# Antibody Fv edits against an Oceanidesulfovibrio marinus STAS domain-containing protein

The target, a STAS domain-containing protein from Oceanidesulfovibrio marinus: MDVESNDLPTRRVHWRGDLVGDASGQIAQILDEAAENGLCELVLDIAGVEMVDSRGLSQLIGLGLALQREGGRLTIANPKSEIAALLAEMRLDSQFEVQEP

The starting Fv, numbered sequentially along each chain: VH: QVHLVQSGSELKKPGASVKVSCKASGYNFKSYNMKWVRQAPGQGLEWMGWINPYTGKPAYAQGFTGRFVFSLDTSVDTAFLEISSLKTEDTGIYYCATANVNDEIDINGPDKYNIVWGRGTLVTVSS VL: QSVLTQPPSASGTPGQSVNISCSGSSSNIGNKSVYWYQQLPGTAPKLLIYRNNNRPSGVPDRFSGSKSDTSASLAISGLRSEDEADYYCATFDRSLSKTLFGGGTKLTVL

This is the structural model for those sequences.
């Protein structure tokens, strides 16, 4: 693995629970820590997520856009098959990297 | 283990400059911001700002834009704080600090988050 | 000046419990995570509580944090003489776009 070909540091964040309803507090915490602790490629591991509703999806998009504005980026990792299909249907895999299991 | 080793005490006269070093070990230096904190004698803690070692770009808290310069030498994993045109009110202990997280964070639960501090560098500015 | 208000001192006897308050506003504690630091005499600060109520590895469970509305509290149960130190709360403030420390609380164990 060539460190020079992956210039942006990587941090993995495990999301506990589903991405439904108001996740603004958890999203704000992720963004605050990225700003204070250093810019990164943030790998959001959603292997434990069974459900994503429209509010959760919107907040996930907002997280990715906020990271991009600061020179970072979002990667979504390990979506269950239904969620992976939703991300592809919404064309989020063209905006953010999606890494399947 | 993450360690931050700071340079020794400095005794300076007003108008001089000082450069404090903070050598990091035990983690990927470019992955975490280096933060700087000031503590005047008998006073509390004050965030001065940080420097992003990946981009090389500093961010200064209000009140620290001017005479205070953060810099890096990534070939030796070392951060620097330089204070120019020293004033007696610059007397204090200057700490470096960095977040010490694993590459895995668990939202809504405990993880291995910590913040590692250097021992501090006393800068005394006296006529 | 700090906008996070802590009592300047607190005291207790060995075995008792003590709470140290940290009062802020909607621009900081009301919306942002609270961190607590312990500074033993002559030493660097040490992280005691992160993200309101979590302990880093090595911090005993007799230290706990809580947050309600725009205030935070550090609770120390089973006081020991080695707990004598200065304690600081910290959080980010949106309106000032910077991290704030409280003024600190000097804890004396009698």
């Amino acid at each position: 693995m060539d460190v020079e070909s992956n210039d942006l540091p990587t941090r993995r964040v495990h999301w506990r629970g589903d991405l439904v309803g108001d996740a603004s507090g958890q999203i704000a915490q992720i963004l605050d820590e990225a700003a204070e602790n250093g810019l990164c490629e943030l790998v959001l591991d959603i292997a434990g997520v069974e459900m994503v509703d429209s509010r959760g999806l919107s907040q996930l998009i907002g997280l990715g856009l906020a990271l991009q504005r600061e020179g970072g980026r979002l990667t979504i990792a390990n979506p269950k098959s239904e969620i992976a299909a939703l991300l592809a249907e919404m064309r989020l895999d063209s905006q953010f990297e999606v890494q399947e299991p | 283990q993450v360690h931050l080793v700071q340079s020794g005490s400095e005794l300076k006269k007003p108008g001089a400059s000082v450069k404090v070093s903070c050598k990091a070990s035990g983690y990927n230096f470019k992955s975490y911001n280096m933060k700087w904190v000031r503590q005047a004698p008998g006073q509390g803690l004050e965030w001065m700002g940080w420097i992003n070692p990946y981009t090389g770009k500093p961010a200064y808290a209000q009140g620290f834009t001017g005479r205070f310069v953060f810099s890096l030498d990534t070939s030796v994993d070392t951060a620097f704080l330089e204070i120019s045109s020293l004033k007696t009110e610059d007397t204090g202990i200057y700490y470096c600090a960095t977040a010490n997280v694993n590459d895995e964070i668990d939202i809504n639960g405990p993880d291995k988050y910590n913040i590692v501090w250097g021992r501090g560098t006393l800068v005394t500015v006296s006529s | 000046q700090s906008v996070l208000t802590q009592p300047p001192s607190a005291s207790g006897t060995p075995g008792q419990s003590v709470n140290i308050s940290c009062s802020g506003s909607s621009s900081n504690i009301g919306n942002k995570s609270v961190y607590w630091y312990q500074q033993l005499p002559g030493t660097a600060p040490k992280l005691l509580i992160y993200r309101n109520n979590n302990r880093p590895s090595g911090v005993p469970d007799r230290f706990s944090g809580s947050k309600s509305d725009t205030s935070a509290s550090l609770a120390i149960s089973g006081l020991r003489s080695e707990d004598e130190a200065d304690y600081y709360c910290a959080t980010f403030d949106r309106s000032l776009s910077k991290t704030l420390f409280g003024g600190g609380t000097k804890l004396t164990v009698l």

Every structure and outcome here was computed, and none was measured.

## Contacts with the target's strand and helix

The first candidate combined heavy S31N in CDR-H1 with heavy I107P in CDR-H3, and predicted affinity fell steeply. Heavy S31 had rested on target P9 and made a backbone hydrogen bond to R11. Heavy I107 had packed against target V13, Q26 and I30 while pairing its backbone with H14. The variant could not be placed reliably. Proline lacks the amide hydrogen used in strand pairing, which makes it a suspect, but the edits were not separated.

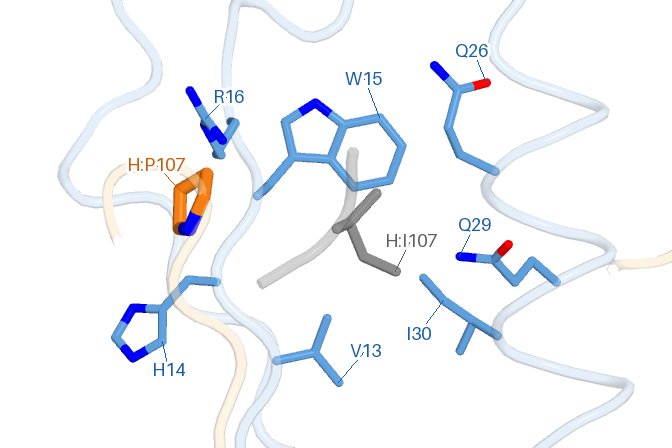
Heavy I107P laid onto the earlier pose near target V13, H14, Q26 and I30, with the old side chain gray, the new one orange and target residues blue. The close-ups each come from a single predicted structure, whose polar contacts are dashed; the text counts only contacts that most of the models share.

Light R51L, in CDR-L2, was predicted to be very harmful. The arginine had lain against target Q29 and formed a salt bridge with E33 on the helix. No dependable pose emerged with leucine, probably because a short hydrocarbon side chain offers that carboxylate no partner.

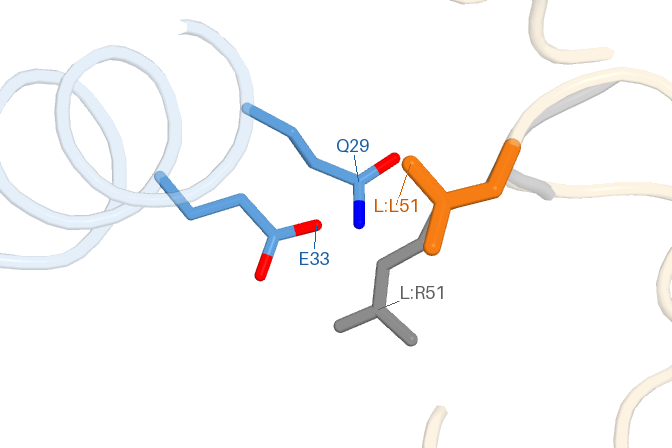
Light R51L laid onto the earlier pose, with target Q29 and E33.

Heavy K35R with heavy D103W was far less likely to bind, by the model. Heavy K35 had touched target E36 and hydrogen-bonded to N37, and heavy D103 had paired backbones with target R12. Both replacements are larger, so crowding is conceivable, but the position of the complex was too uncertain to blame either.

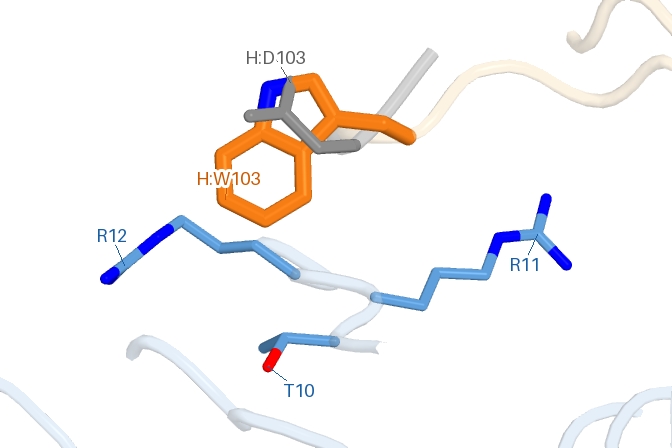
Heavy D103W beside target T10, R11 and R12.

## CDR-H1 at the end of the helix

Heavy K35Y was inferior by the score. The tyrosine only grazed target E36 and did not replace the lysine's hydrogen bond to N37. Nearby, heavy N33 lost its backbone bond to target N37, heavy A99 left that same residue, and heavy S31 left P9. A new contact between heavy I105 and target E33 did not compensate. This acidic, polar spot seemed to suit a flexible amine better than a rigid ring.

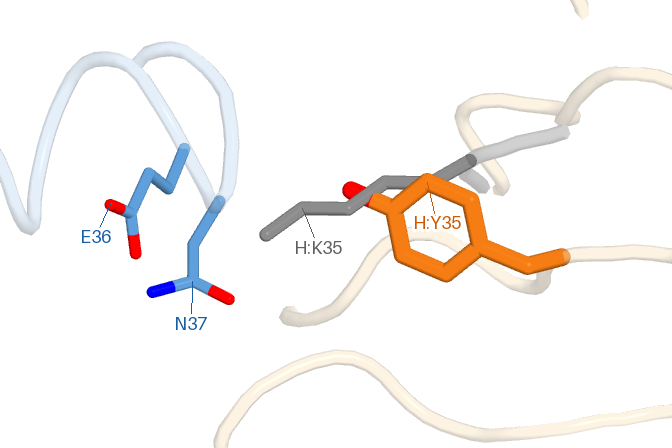
Heavy K35Y with target E36 and N37.

Predicted affinity also fell with heavy N33Y. The asparagine had hydrogen-bonded to the backbone of target A35 and E36, and its own backbone had bonded to N37. Tyrosine packed on target E36, N37 and G38 but made none of these bonds. Light F92 gained contact with target E36, while heavy S31 lost P9. Backbone carbonyls are exposed where a helix ends, and a small amide probably serves them better than extra bulk does.

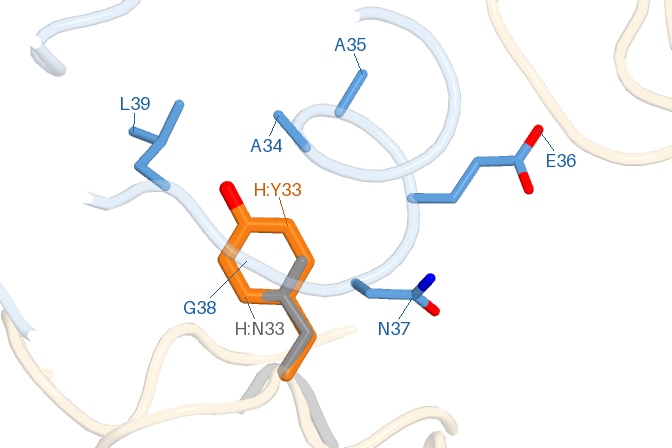
Heavy N33Y beside the target stretch from A34 to L39.

## CDR-H3 along the strand and CDR-L2 on the helix

Together, heavy D103P and heavy G109A were predicted to be strongly harmful. Heavy D103 had supplied the backbone pairing with target R12, whereas heavy G109 had only brushed R16. Proline could have disrupted the pairing, or alanine could have restricted a bend that needed glycine. With no reliable pose, the cause remained open.

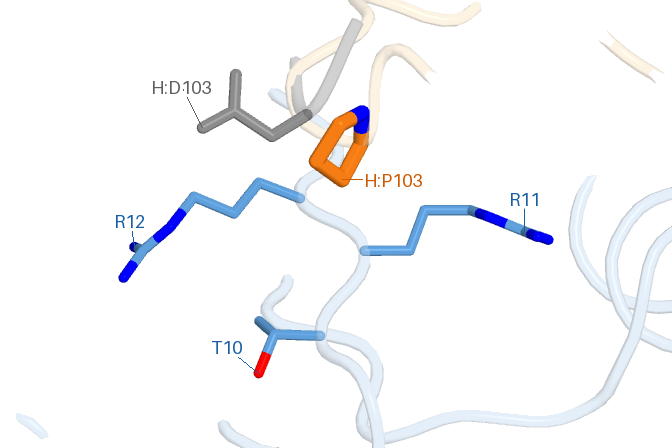
Heavy D103P with target T10, R11 and R12.

With heavy I107L alone, the Fv became much less likely to bind, by the model. The isoleucine's fit against target V13, Q26 and I30 gave way to an uncertain placement. Leucine is just as large and similarly hydrophobic, so shape probably mattered: isoleucine branches nearer the backbone and favors the extended conformation used to pair with target H14.

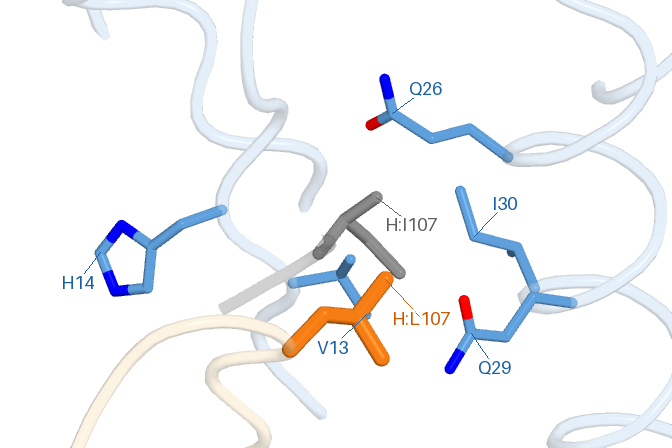
Heavy I107L among target V13, H14, Q26, Q29 and I30.

The candidate carrying light R51F and light T99I was far inferior by the score. It removed the groups that had formed the salt bridge to target E33 and, from CDR-L3, the hydrogen bond to E36. No convincing complex resulted. Offering hydrophobic side chains to two glutamates was a likely cause, though each edit's share was unknown.

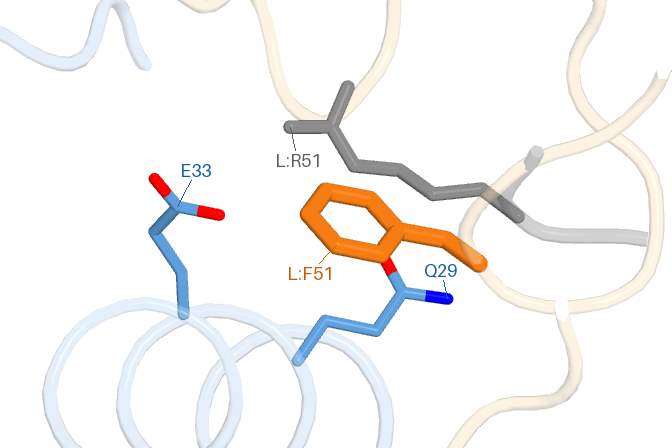
Light R51F beside target Q29 and E33.

Light R51N brought a sharp fall in predicted affinity. Asparagine is polar, yet like leucine it left the pose unresolved. This suggested that the contacts with target Q29 and E33 needed arginine's reach or charge, beyond simple polarity.

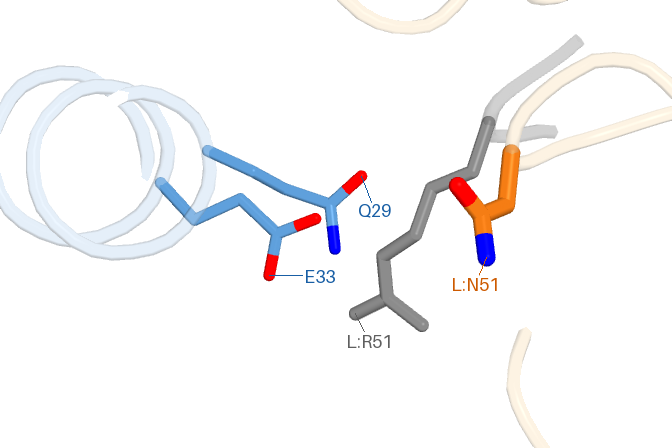
Light R51N overlaid on the earlier pose, with target Q29 and E33.

Heavy N108L, in CDR-H3, was predicted to do severe harm. The asparagine had made only glancing contact with target R16 and Q26, yet the variant had no trustworthy placement. Those contacts did not explain the loss; an effect on loop shape was one possibility.

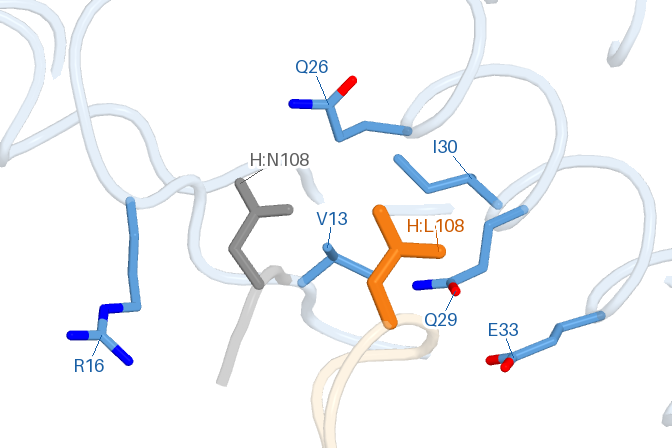
Heavy N108L laid onto the earlier pose near target V13, R16, Q26 and I30.

## Around target R11, E33 and N37

Heavy Y32L with light S33Y was predicted to be harmless but no help, so the starting Fv remained the working design. Heavy Y32 had packed on target R11, whereas leucine touched N37. In CDR-L1, light S33 had hydrogen-bonded to target Q29; tyrosine made a backbone bond there and packed against Q29, I30 and E33. Heavy Y113 also reached target E33. The added helix contact brought no net benefit, although opposing effects of the edits could have cancelled.

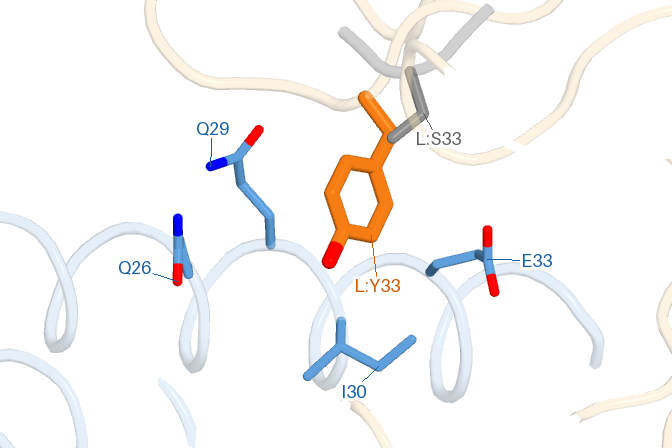
Light S33Y with target Q26, Q29, I30 and E33.

Predicted affinity rose with heavy Y32G and heavy A99T, and both edits entered the working design. Glycine kept little of the tyrosine's contact with target R11, and threonine packed on target N37 as alanine had. Elsewhere, heavy N100 and N102 gained backbone hydrogen bonds to target R11, and heavy N100 also bonded to E33. Heavy S31 lost target P9, and heavy N33 lost its bond to the E36 backbone. Removing the ring may have let CDR-H3 settle against R11, but neither edit was tested alone.

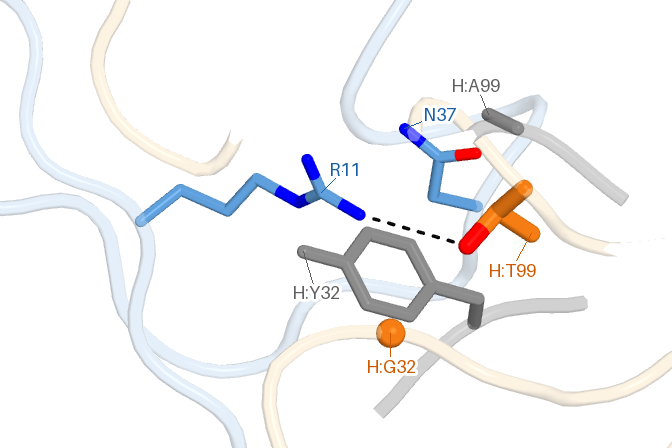
Heavy A99T and heavy Y32G with target R11 and N37.

Heavy I105Y left predicted affinity essentially unchanged and was not kept. Both residues paired backbones with target R12 and H14 and packed on V13. Tyrosine replaced packing on target E33 with a hydrogen bond, while heavy N100 lost its own bond to E33. Heavy N33 regained the target E36 backbone, and heavy E104 gained contact with R12 and H14. The preserved strand pairing may explain the tolerance.

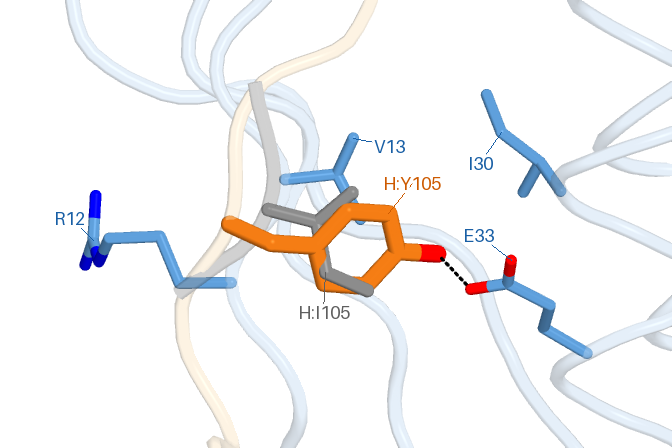
Heavy I105Y beside target R12, V13, I30 and E33.

## The light chain along the helix

Light K32P, in CDR-L1, was superior by the score and joined the working design. The lysine had formed a salt bridge with target D32 in the starting Fv, but by this stage it merely skimmed D32 and A35. Proline also only skimmed D32. Heavy N33 recovered its bond to the target E36 backbone, heavy K35 packed on E36, and heavy Y54 reached V3. Contacts from heavy N100 to target E33 and from light Y35 to E36 disappeared. The benefit was probably indirect, perhaps through a stiffer loop.

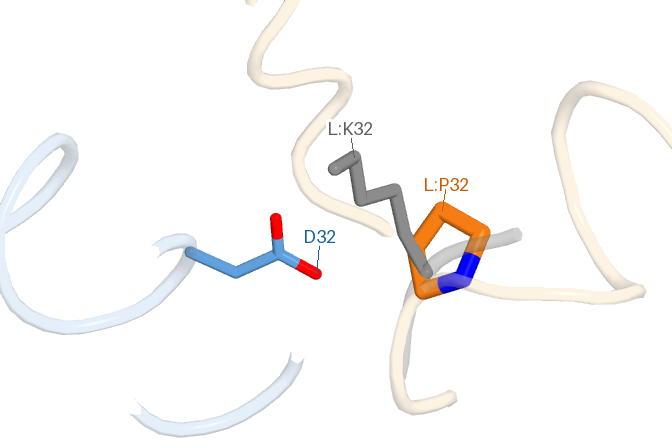
Light K32P and target D32, with the old binder laid onto the new pose.

Light R51K with light F92L was less likely to bind, by the model, and was not adopted. Lysine kept the salt bridge with target E33 but lost the packing on Q29. In CDR-L3, leucine retained target E36 but gave up the phenylalanine's contact with A35. Heavy I105 and I107 gained contact with target E33 and Q29, respectively. However, heavy N33 lost its backbone bond to target N37, heavy K35 its packing on E36, and heavy T99 its packing on N37. The smaller side chains may have loosened the fit at the helix end, and either could have been responsible.

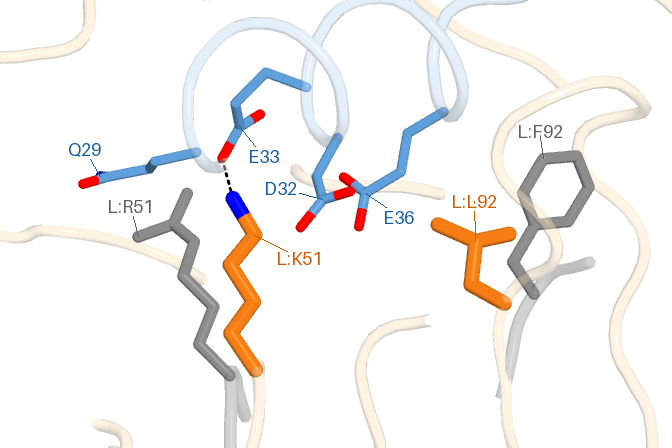
Light R51K and light F92L with target Q29, D32, E33 and E36, the old binder laid onto the new pose.

## The final design and the target's preferences

The best design carried heavy Y32G, heavy A99T and light K32P. It was far superior to the start by the score, and its predicted interface was moderately confident.

Its sequence: VH: QVHLVQSGSELKKPGASVKVSCKASGYNFKSGNMKWVRQAPGQGLEWMGWINPYTGKPAYAQGFTGRFVFSLDTSVDTAFLEISSLKTEDTGIYYCATTNVNDEIDINGPDKYNIVWGRGTLVTVSS VL: QSVLTQPPSASGTPGQSVNISCSGSSSNIGNPSVYWYQQLPGTAPKLLIYRNNNRPSGVPDRFSGSKSDTSASLAISGLRSEDEADYYCATFDRSLSKTLFGGGTKLTVL

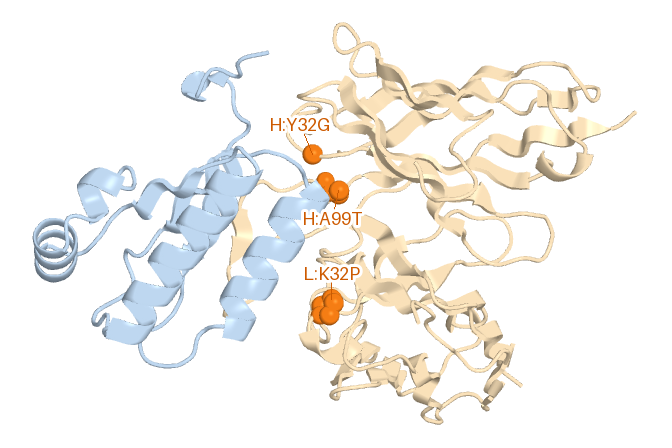
The final complex, with the target pale blue, the binder pale orange and the side chains that differ from the start as orange spheres.

The predictions favor a CDR-H3 that pairs its backbone with target R12 and H14 through heavy D103, I105 and I107. Heavy 107 did best as isoleucine against target V13, W15, Q26 and I30, while heavy 105 accepted isoleucine or tyrosine. Heavy N108 was best left in place, and in the final model it contacted target R16 alongside the salt bridge from heavy D106.

On the acidic helix, the predictions favor long, positive side chains: light R51 for target E33 and heavy K35 for E36. Light R94 also paired with target D32, though it was never varied. The helix end suited a small amide at heavy 33, with light F92 covering target A35 and E36. Heavy Y54, also never varied, held the target's N-terminal segment. Glycine at heavy 32 together with threonine at heavy 99 was favored, as was proline at light 32.

The predictions argue against uncharged residues at light 51, tyrosine at heavy 33 or 35, and leucine at heavy 107 or 108. Proline in the paired stretch of CDR-H3 also looks risky, although it was only ever tried alongside another edit.